# Editing a minibinder against an archaeal cofactor biosynthesis protein

The target is an archaeal protein containing a dinitrogenase iron-molybdenum cofactor biosynthesis domain.

Target sequence: MAKLAIPSTSGDGLNGQVDFRFGRAMFFTFVTIDDGKVKDVTIASNTASDAMGGAGPQAVQFVLDHGADVIFVVQVGPNAVSALNASGAKVLTKPDTSNPPFTVKQIVDEYIAEKLVPVSDANVSSHAGMHHRNRFGQDG

The binder is a 75-residue miniprotein with two helices joined by a loop.

Starting design: SVRRALRDFRRNLRDFARGLRDMIRRHRYRVARGEIIGAQDDDAPLGTLLHAFALILPNLVRRDLRRIRAARAAQ

This is the structural model for those sequences.
């Protein structure tokens, strides 16, 4: 059993569209999956979206407070990446985002089919960037 | 297994410490370079970032303790 947090532009649950922003996403849709099946869907307005600054790390705290085990992202800033890496949650992205928009349901289906990938930190400054700890030389 | 869950918890604590360290190091580097801090969506004063990280730790610990408890019940 895992709870996915998926940034979304609306409160339409599985039919909602993915928000490519993380910290400033309008909503997070939380999808509970057990044995490859959706068990629950809840939606929350993202309070971090109104932050004066630090929206990324605040959004990480927000989704963890809602019990997320897996966090889906498209675009993240470097402080959000640091917070995600510190969260203990699995962080995944969609490897091909060239054909937007995407629905929350599409991301859930791709998660179940194991088609989502760990985020690469190589793109931390401008795009969906999340890394394995030791690959990106944070010390360099 | 309980051993795997404990190993994962230890790893998650190390990752938390690394993430916090990396955030602090990046912030200090940017300040030393004279960059403007707090003007952008993901950016904030160091105290604000530290507070956000401090709120992450209880959630991490609670989740991993729950996973350890579940692993013990399955033995």
């Amino acid at each position: 059993m895992a709870k996915l947090a998926i940034p979304s532009t609306s409160g339409d649950g599985l039919n909602g569209q993915v928000d490519f922003r993380f910290g400033r996403a309008m909503f997070f849709t939380f999808v509970t999956i057990d044995d490859g099946k959706v068990k629950d869907v809840t939606i929350a307005s993202n309070t971090a979206s109104d932050a004066m600054g630090g929206a990324g790390p605040q959004a990480v705290q927000f989704v963890l407070d809602h019990g997320a085990d897996v966090i889906f992202v498209v675009q993240v800033g470097p402080n959000a990446v640091s917070a995600l890496n510190a969260s203990g949650a699995k962080v995944l992205t969609k490897p091909d985002t060239s054909n937007p928009p995407f629905t929350v349901k599409q991301i859930v289906d791709e998660y179940i089919a194991e088609k989502l990938v760990p985020v690469s930190d190589a793109n931390v400054s401008s795009h969906a960037g999340m890394h394995h700890r030791n690959r990106f030389g944070q010390d360099g | 297994s309980v051993r795997r869950a404990l190993r994962d918890f230890r790893r998650n604590l190390r990752d938390f410490a690394r993430g916090l360290r990396d955030m602090i190091r990046r912030h200090r580097y940017r300040v030393a370079r004279g960059e403007i801090i707090g003007a952008q969506d993901d950016d904030a004063p160091l105290g604000t970032l530290l507070h956000a990280f401090a709120l992450i730790l209880p959630n991490l610990v609670r989740r991993d303790l729950r996973r350890i408890r579940a692993a013990r019940a399955a033995q």

The site centers on two helical stretches of the target, Ala55 to Asp65 and Pro78 to Ser87, with glycine-rich loops beside them. The binder's second helix lies across both stretches, its first helix reaches the later one, and its loop sits near the start of each.

Every structure here is a model, and every verdict on binding is a prediction drawn from a modelled interface, not a measurement. Each step applies two edits to the working design, the best binder so far. Edited positions always belong to the binder.

## Asp41 to Arg and Ile56 to Val

What do these edits do to the predicted strength of the complex? They weaken it greatly, leaving no reliable pose. Loop residue Asp41 only grazes the target near its Arg24, where another arginine might be repelled. Ile56, in the second helix, packs against the target's Val60, Gln61, Leu64 and Ala83, and the shorter valine may underfill that space. Either edit could be responsible.

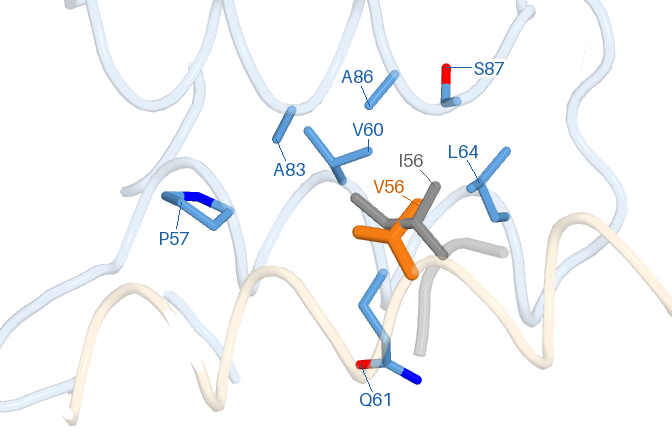
Ile56 to Val near the target's Val60, Leu64 and Ala83, with the old side chain gray, the new one orange and target residues blue. Here and below, any dashes link polar atoms that lie close in one sampled model; the description keeps to bonds found in a majority of the models.

## Asp41 to Asn and Leu49 to His

In the model, does this pair tighten or loosen the complex? It loosens it sharply, and the binder's placement becomes uncertain. Asparagine removes the negative charge near the target's Arg24. Histidine puts a polar ring where Leu49, in the second helix, rests on the target's Asn79. Both are plausible costs.

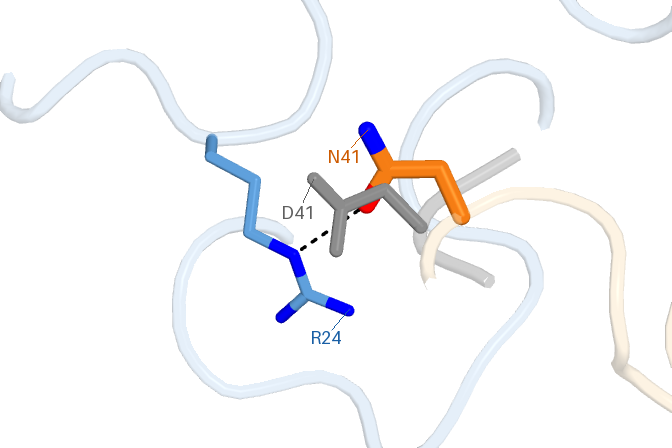
Asp41 to Asn beside the target's Arg24.

## Ala52 to Tyr and Leu65 to Ile

Which is predicted to bind more tightly, this variant or the working design? The variant, which becomes the new working design. Ala52, in the second helix, touches only the target's Pro57. Tyrosine keeps that contact, extends onto the target's Gln58 and hydrogen-bonds to it. Position 65 makes no steady contact before or after, so the ring is the likelier source of the gain, though it is not tested alone.

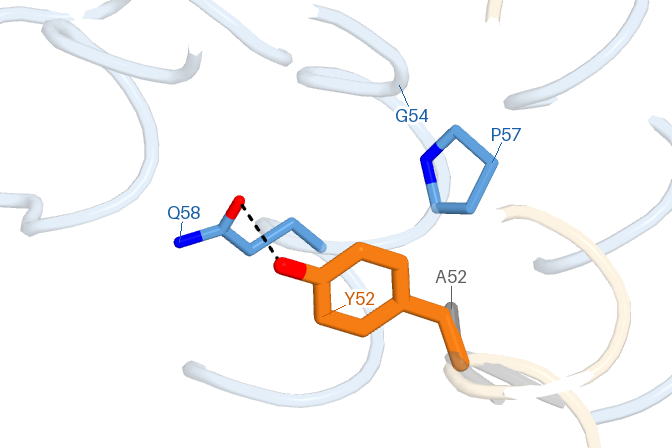
Ala52 to Tyr beside the target's Pro57 and Gln58.

## Tyr52 to Arg and Asn59 to His

How does predicted binding respond to these edits? It changes little, so the working design stays. Arginine reproduces tyrosine's packing and its hydrogen bond to the target's Gln58, and also bonds to the backbone of the target's Gly53. Further along the helix, histidine keeps Asn59's contacts with the target's Leu64 and Asp65. The binder's Phe53 gains the target's Pro57, while its Ile56 loses the target's Gln61. The new side chains seem to do much the same jobs as the old.

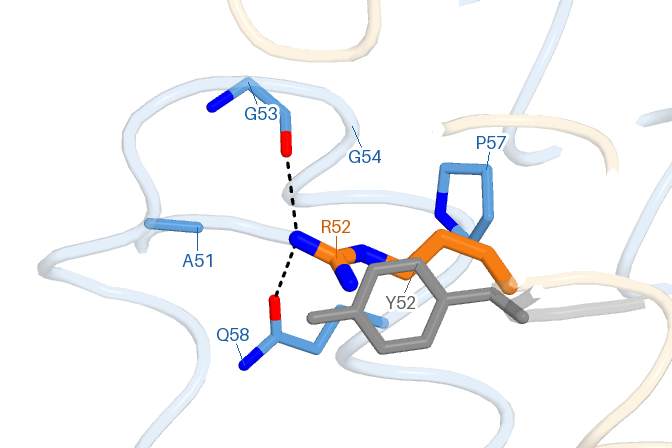
Tyr52 to Arg near the target's Gly53, Pro57 and Gln58.

## Met23 to Gln and Arg26 to Tyr

Does the modelled complex tighten or loosen with this pair? It loosens severely, with no dependable pose. Both positions lie in the first helix. Met23 brushes the target's Asn79 and Ser82, and Arg26 packs on its Pro78. A more polar residue at 23 or a rigid ring at 26 may fit this edge poorly.

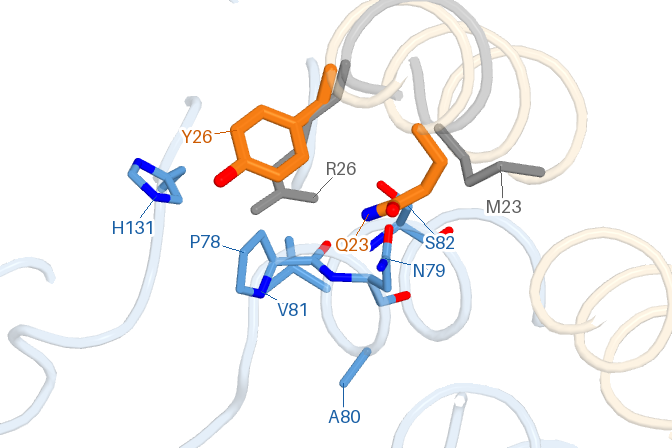
Met23 to Gln and Arg26 to Tyr, laid onto the earlier pose near the target's Pro78, Asn79 and Ser82.

## Asp43 to Glu and Ile56 to Val

Is this variant or the working design expected to hold the target better? The working design, by far; the variant cannot be placed with confidence. Loop residue Asp43 bonds backbone to backbone with the target's Gly54, which glutamate could in principle also do. Valine at 56 has now appeared in two heavy losses, casting suspicion on trimming this central side chain.

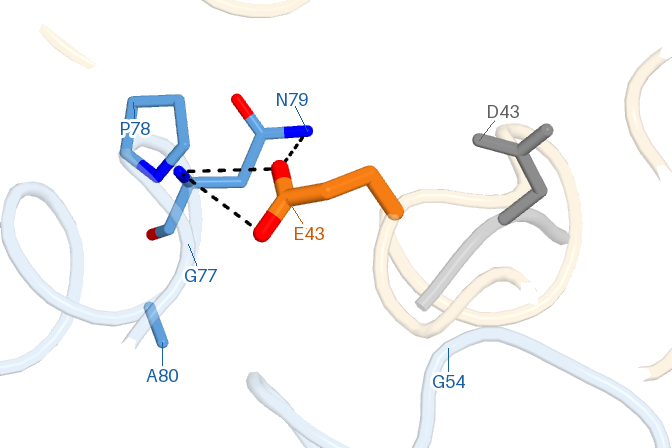
Asp43 to Glu near the target's Gly54 and Asn79.

## Arg26 to Tyr and Asp42 to Leu

What happens to the computed strength of the complex? It falls steeply, and no clear pose emerges. Loop residue Asp42 packs on the target's Gly77 and Asn79 and hydrogen-bonds to the backbone of its Asn79 and Ala80. A carboxylate suits the exposed amides at the start of a helix, and leucine's side chain cannot accept such bonds. Tyrosine again replaces Arg26 against the target's Pro78, so the blame may be shared.

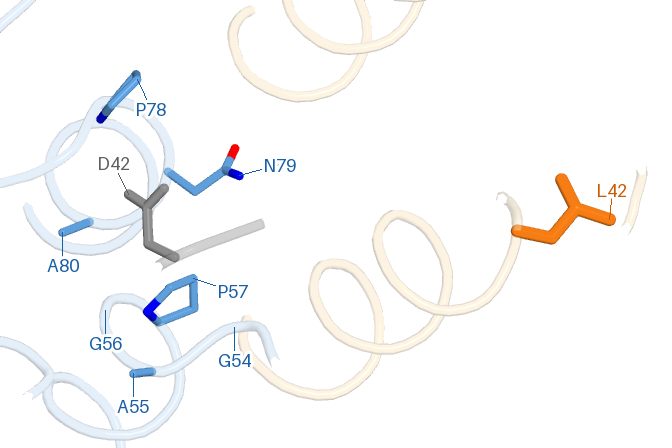
Asp42 to Leu, laid onto the earlier pose near the target's Pro78, Asn79 and Ala80.

## Ala44 to Leu and Phe53 to His

Do these edits tighten or loosen the predicted complex? They loosen it so much that the pose is in doubt. Ala44, in the loop, lies against the target's Gly53, where leucine may be too bulky. Phe53, in the second helix, covers the target's Ser82, Ala83 and Ala86, a largely nonpolar patch that probably suits histidine less well.

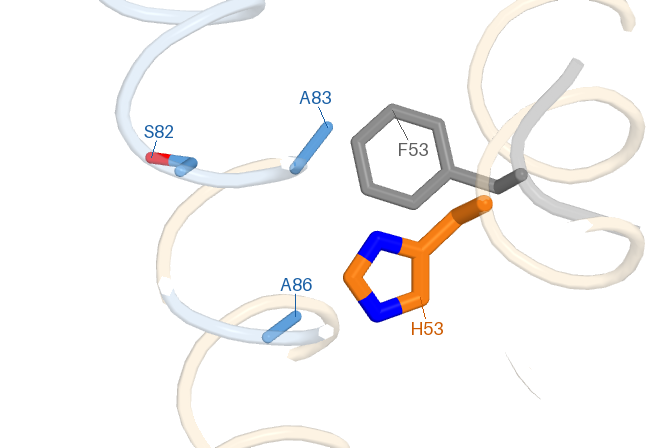
Phe53 to His against the target's Ser82, Ala83 and Ala86.

## Asp41 to Leu and Leu60 to Arg

Which does the model favor, this variant or the working design? The working design, strongly, as the variant finds no trustworthy pose. Asp41 now packs against the target's Arg24, and leucine offers that residue no countercharge. Leu60, in the second helix, rests on the target's Ser87, where a long, charged arginine may be hard to accommodate.

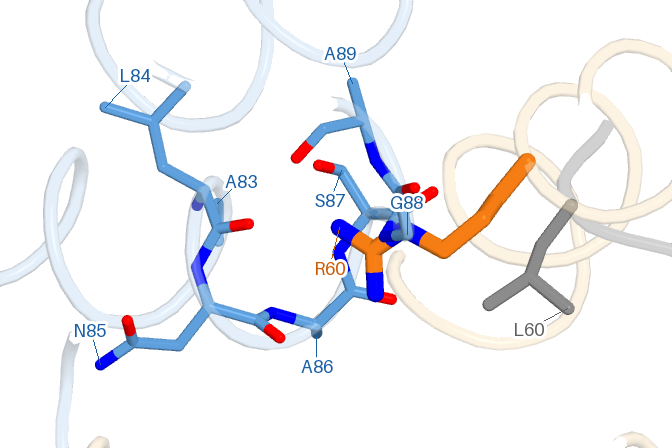
Leu60 to Arg, laid onto the earlier pose near the target's Ala86, Ser87 and Gly88.

## Met23 to Ala and Leu60 to Ala

What does this pair do to predicted binding? It weakens it greatly and leaves the pose unresolved. Met23 only skims the target's Asn79 and Ser82, while Leu60 packs on its Ser87. Shrinking both removes nonpolar bulk, which could cost support between the binder's own helices as well as contact with the target.

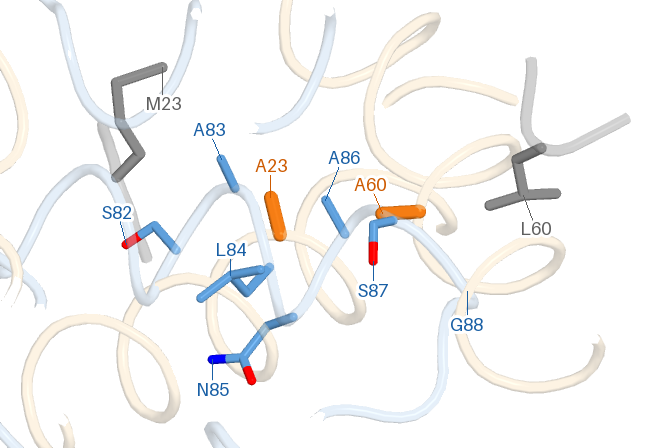
Met23 to Ala and Leu60 to Ala, laid onto the earlier pose near the target's Ser82 and Ser87.

## Tyr52 to Gly and Arg63 to Phe

In the model, is the complex tighter or looser after these edits? Much looser, without a credible pose. Glycine gives up the ring on the target's Pro57 and Gln58, and tends to destabilize helices. Arg63, later in the same helix, hydrogen-bonds to the backbone of the target's Ser87 and Gly88, which a phenylalanine side chain cannot do.

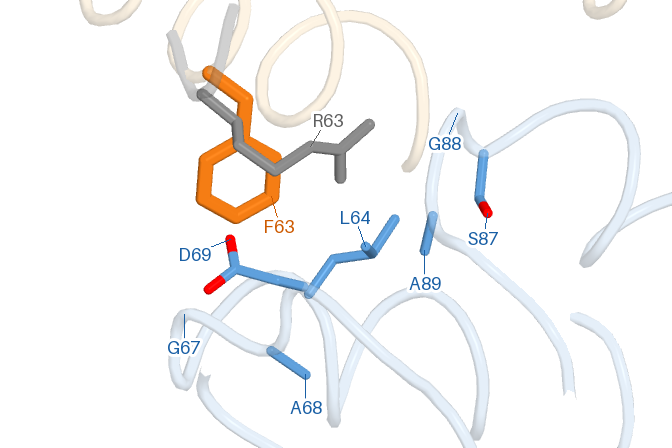
Arg63 to Phe near the target's Ser87 and Gly88.

## Gly19 to Ala and Tyr52 to Trp

Between this variant and the working design, which has the stronger predicted binding? The variant, and both edits are carried forward. Gly19, in the first helix, hardly reaches the target, whereas alanine packs on the target's Asn85 and Ala86 and should also steady the helix. Tryptophan gives up the hydrogen bond to the target's Gln58 but spreads across its Pro57, Gln58 and Gln61. Both edits add packing, so either may contribute.

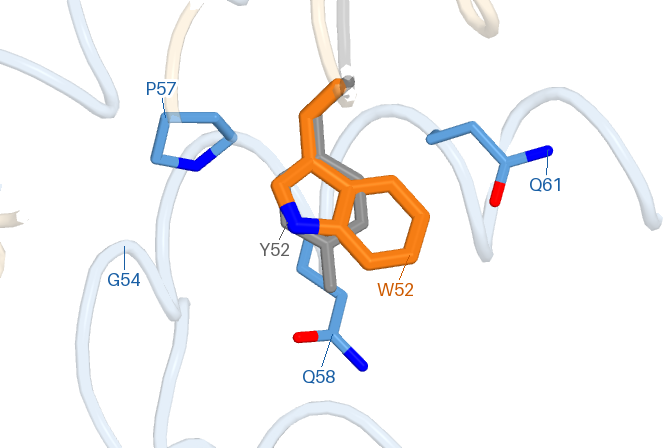
Tyr52 to Trp beside the target's Pro57, Gln58 and Gln61.

## Ala19 to Gly and Leu60 to Gly

How do these edits affect the modelled strength of the complex? They reduce it drastically, and the pose becomes unreliable. They remove Ala19's methyl group from the target's Asn85 and Ala86, and Leu60's side chain from its Ser87. Earlier designs dock with Gly19, so suspicion leans toward position 60, although a glycine in each helix may compound the harm.

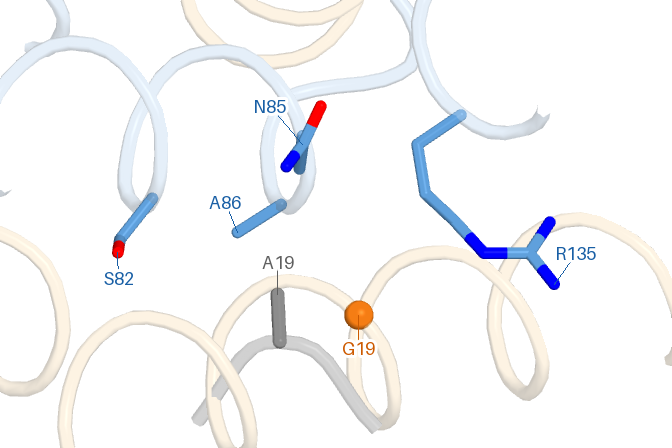
Ala19 to Gly, laid onto the earlier pose near the target's Asn85 and Ala86.

## Asp15 to Pro and Arg18 to Glu

Is the complex predicted to tighten or loosen? It loosens a great deal. Position 15 grazes the target's Asn85 and Ala86 before and after, and position 18 has no steady contact either way. The binder's Arg26 gains a hydrogen bond to the target's Asn79, while its Arg67 loses a salt bridge to the target's Asp69. These shifts hardly explain so large a drop; proline may be disrupting the first helix.

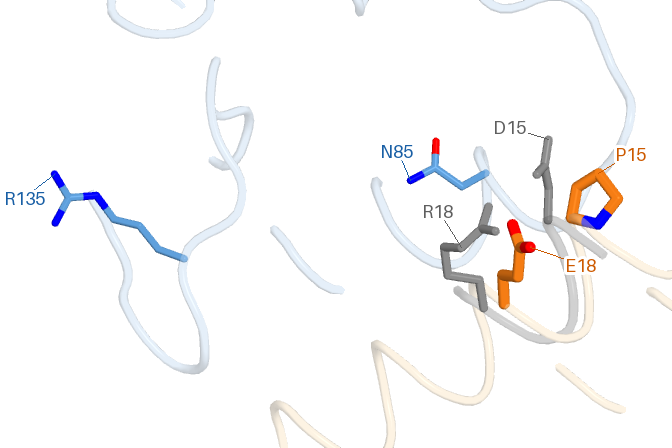
Asp15 to Pro and Arg18 to Glu near the target's Asn85 and Arg135.

## Asp42 to Leu and Trp52 to Leu

Which should bind more tightly in the model, this variant or the working design? The working design, by a wide margin; the variant has no convincing pose. Leucine at 42 again removes the carboxylate near the backbone of the target's Asn79 and Ala80. At 52, it offers less surface than tryptophan to the target's Pro57, Gln58 and Gln61. Since even alanine at 52 allows docking, the loop edit seems the likelier cause.

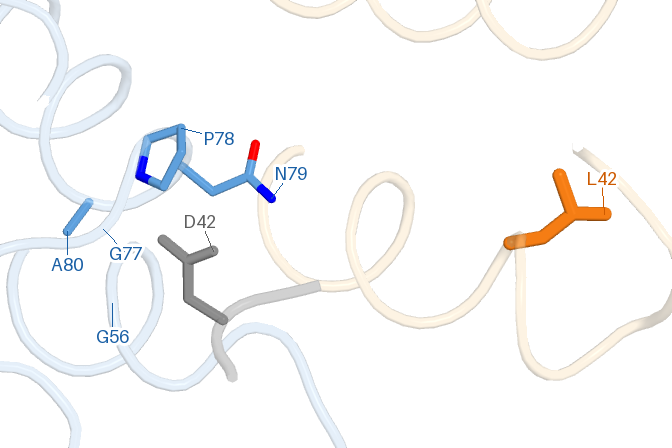
Asp42 to Leu, laid onto the earlier pose near the target's Gly77, Asn79 and Ala80.

## Trp52 to Tyr and Pro58 to Ile

What do these edits do to the predicted complex? They strengthen it, and the variant becomes the working design. Tyrosine keeps tryptophan's packing on the target's Pro57, Gln58 and Gln61 and restores the hydrogen bond to Gln58. The binder's position 58 makes no steady contact, but replacing proline may regularize the second helix. Consistent with a small reseating, the binder's Ile56 now also reaches the target's Ala86 and Ser87, while its Leu60 leaves Ser87. The credit cannot be divided between the edits.

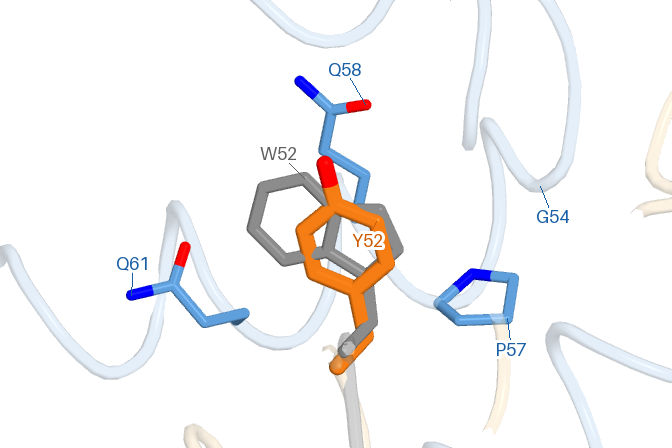
Trp52 to Tyr beside the target's Pro57, Gln58 and Gln61.

## Asn12 to Gly and Leu49 to Lys

Does this pair tighten or loosen the computed complex? It loosens it markedly. Asn12, in the first helix, has only a faint contact with the target's Gly88, which glycine loses. Lysine replaces Leu49's packing on the target's Asn79 with a hydrogen bond. That bond may be a poor trade for nonpolar contact, and glycine may also weaken the helix.

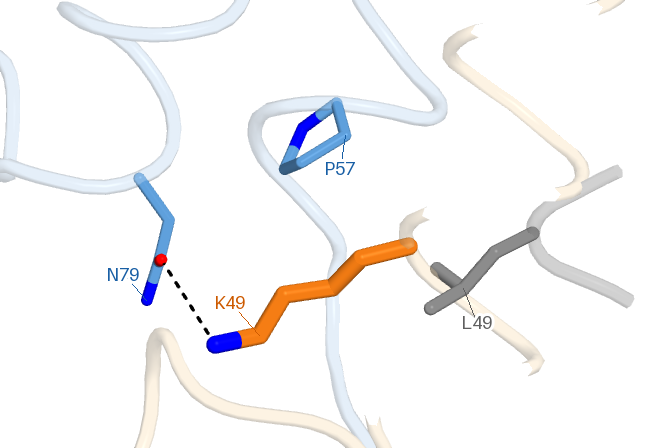
Leu49 to Lys near the target's Pro57 and Asn79.

## Asp42 to Phe and Arg67 to Lys

Is this variant or the working design the tighter predicted binder? The working design. Phenylalanine keeps none of Asp42's contacts, and lysine, though still positive, loses the salt bridge from the second helix to the target's Asp69. The pose shifts, breaking the bond between the binder's Asp43 and the target's Gly54. The binder's Arg26 gains hydrogen bonds to the target's Pro78 and Ser82, but its Arg30 lands near the target's like-charged Arg135. The loop appears to have lost its anchor.

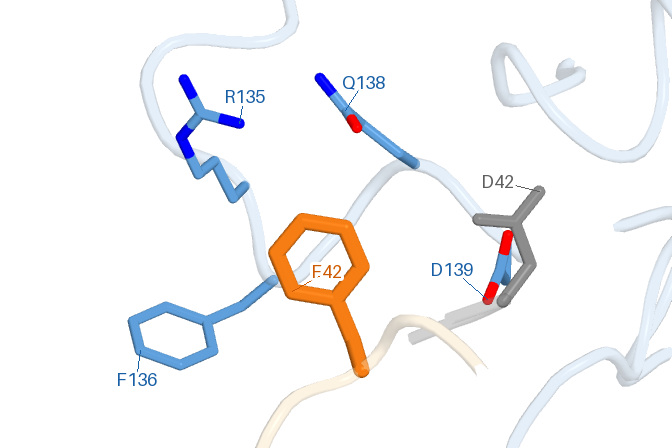
Asp42 to Phe, with the old binder laid onto the new pose, near the target's Arg135 and Phe136.

## Asp42 to His and Arg63 to Glu

What is the predicted effect of these edits on binding? They weaken it. Histidine, although polar, retains none of Asp42's contacts, and glutamate cannot donate Arg63's hydrogen bond to the backbone of the target's Gly88. The pose shifts: the binder's Met23 leaves the target's Ser82, and its Arg26 bonds to the target's Asn79. Either lost attachment could account for the decline.

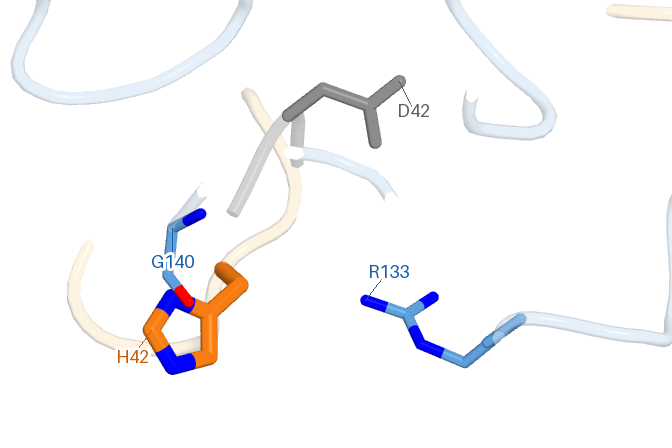
Asp42 to His, with the old binder laid onto the new pose, near the target's Arg133 and Gly140.

## What this target wants from a binder

The best design carries Gly19 to Ala, Ala52 to Tyr, Pro58 to Ile and Leu65 to Ile. It is predicted to bind far better than the start, with a confidently modelled interface.

Final design: SVRRALRDFRRNLRDFARALRDMIRRHRYRVARGEIIGAQDDDAPLGTLLHYFALILINLVRRDIRRIRAARAAQ

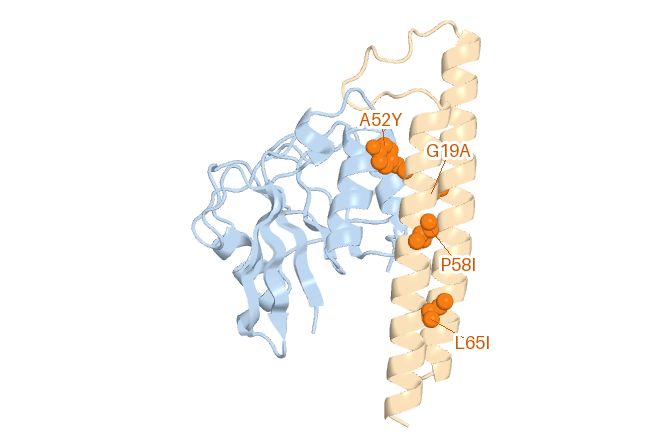
The final complex, with the target pale blue, the binder pale orange and side chains that differ from the start as orange spheres.

Because edits come in pairs, the preferences at single positions are inferences. The predictions favor a nonpolar center on the binder's second helix: Ile56 between the target's helices, Phe53 over its Ala83 and Ala86, and Leu49 on its Asn79. Binder position 52 suits a large side chain that covers the target's Pro57 and Gln58, with tyrosine also supplying a hydrogen bond. Leu60 seems worth keeping, even though its direct contact fades. On the first helix, Ala19 fits against the target's Asn85 and Ala86, with Phe16, Met23 and Arg26 lining the same target helix.

Around this center, the predictions favor specific polar partners. In the binder's loop, Asp42 meets the backbone of the target's Asn79 and Ala80, Asp41 pairs with its Arg24, and Asp43 bonds to its Gly54. At the far end, the binder's Arg63 engages the backbone of the target's Gly88, and its Arg67 pairs with the target's Asp69.

The modelled results argue against replacing the loop aspartates, especially Asp42, against shrinking the nonpolar center or making it polar, and against introducing glycine or proline into either helix.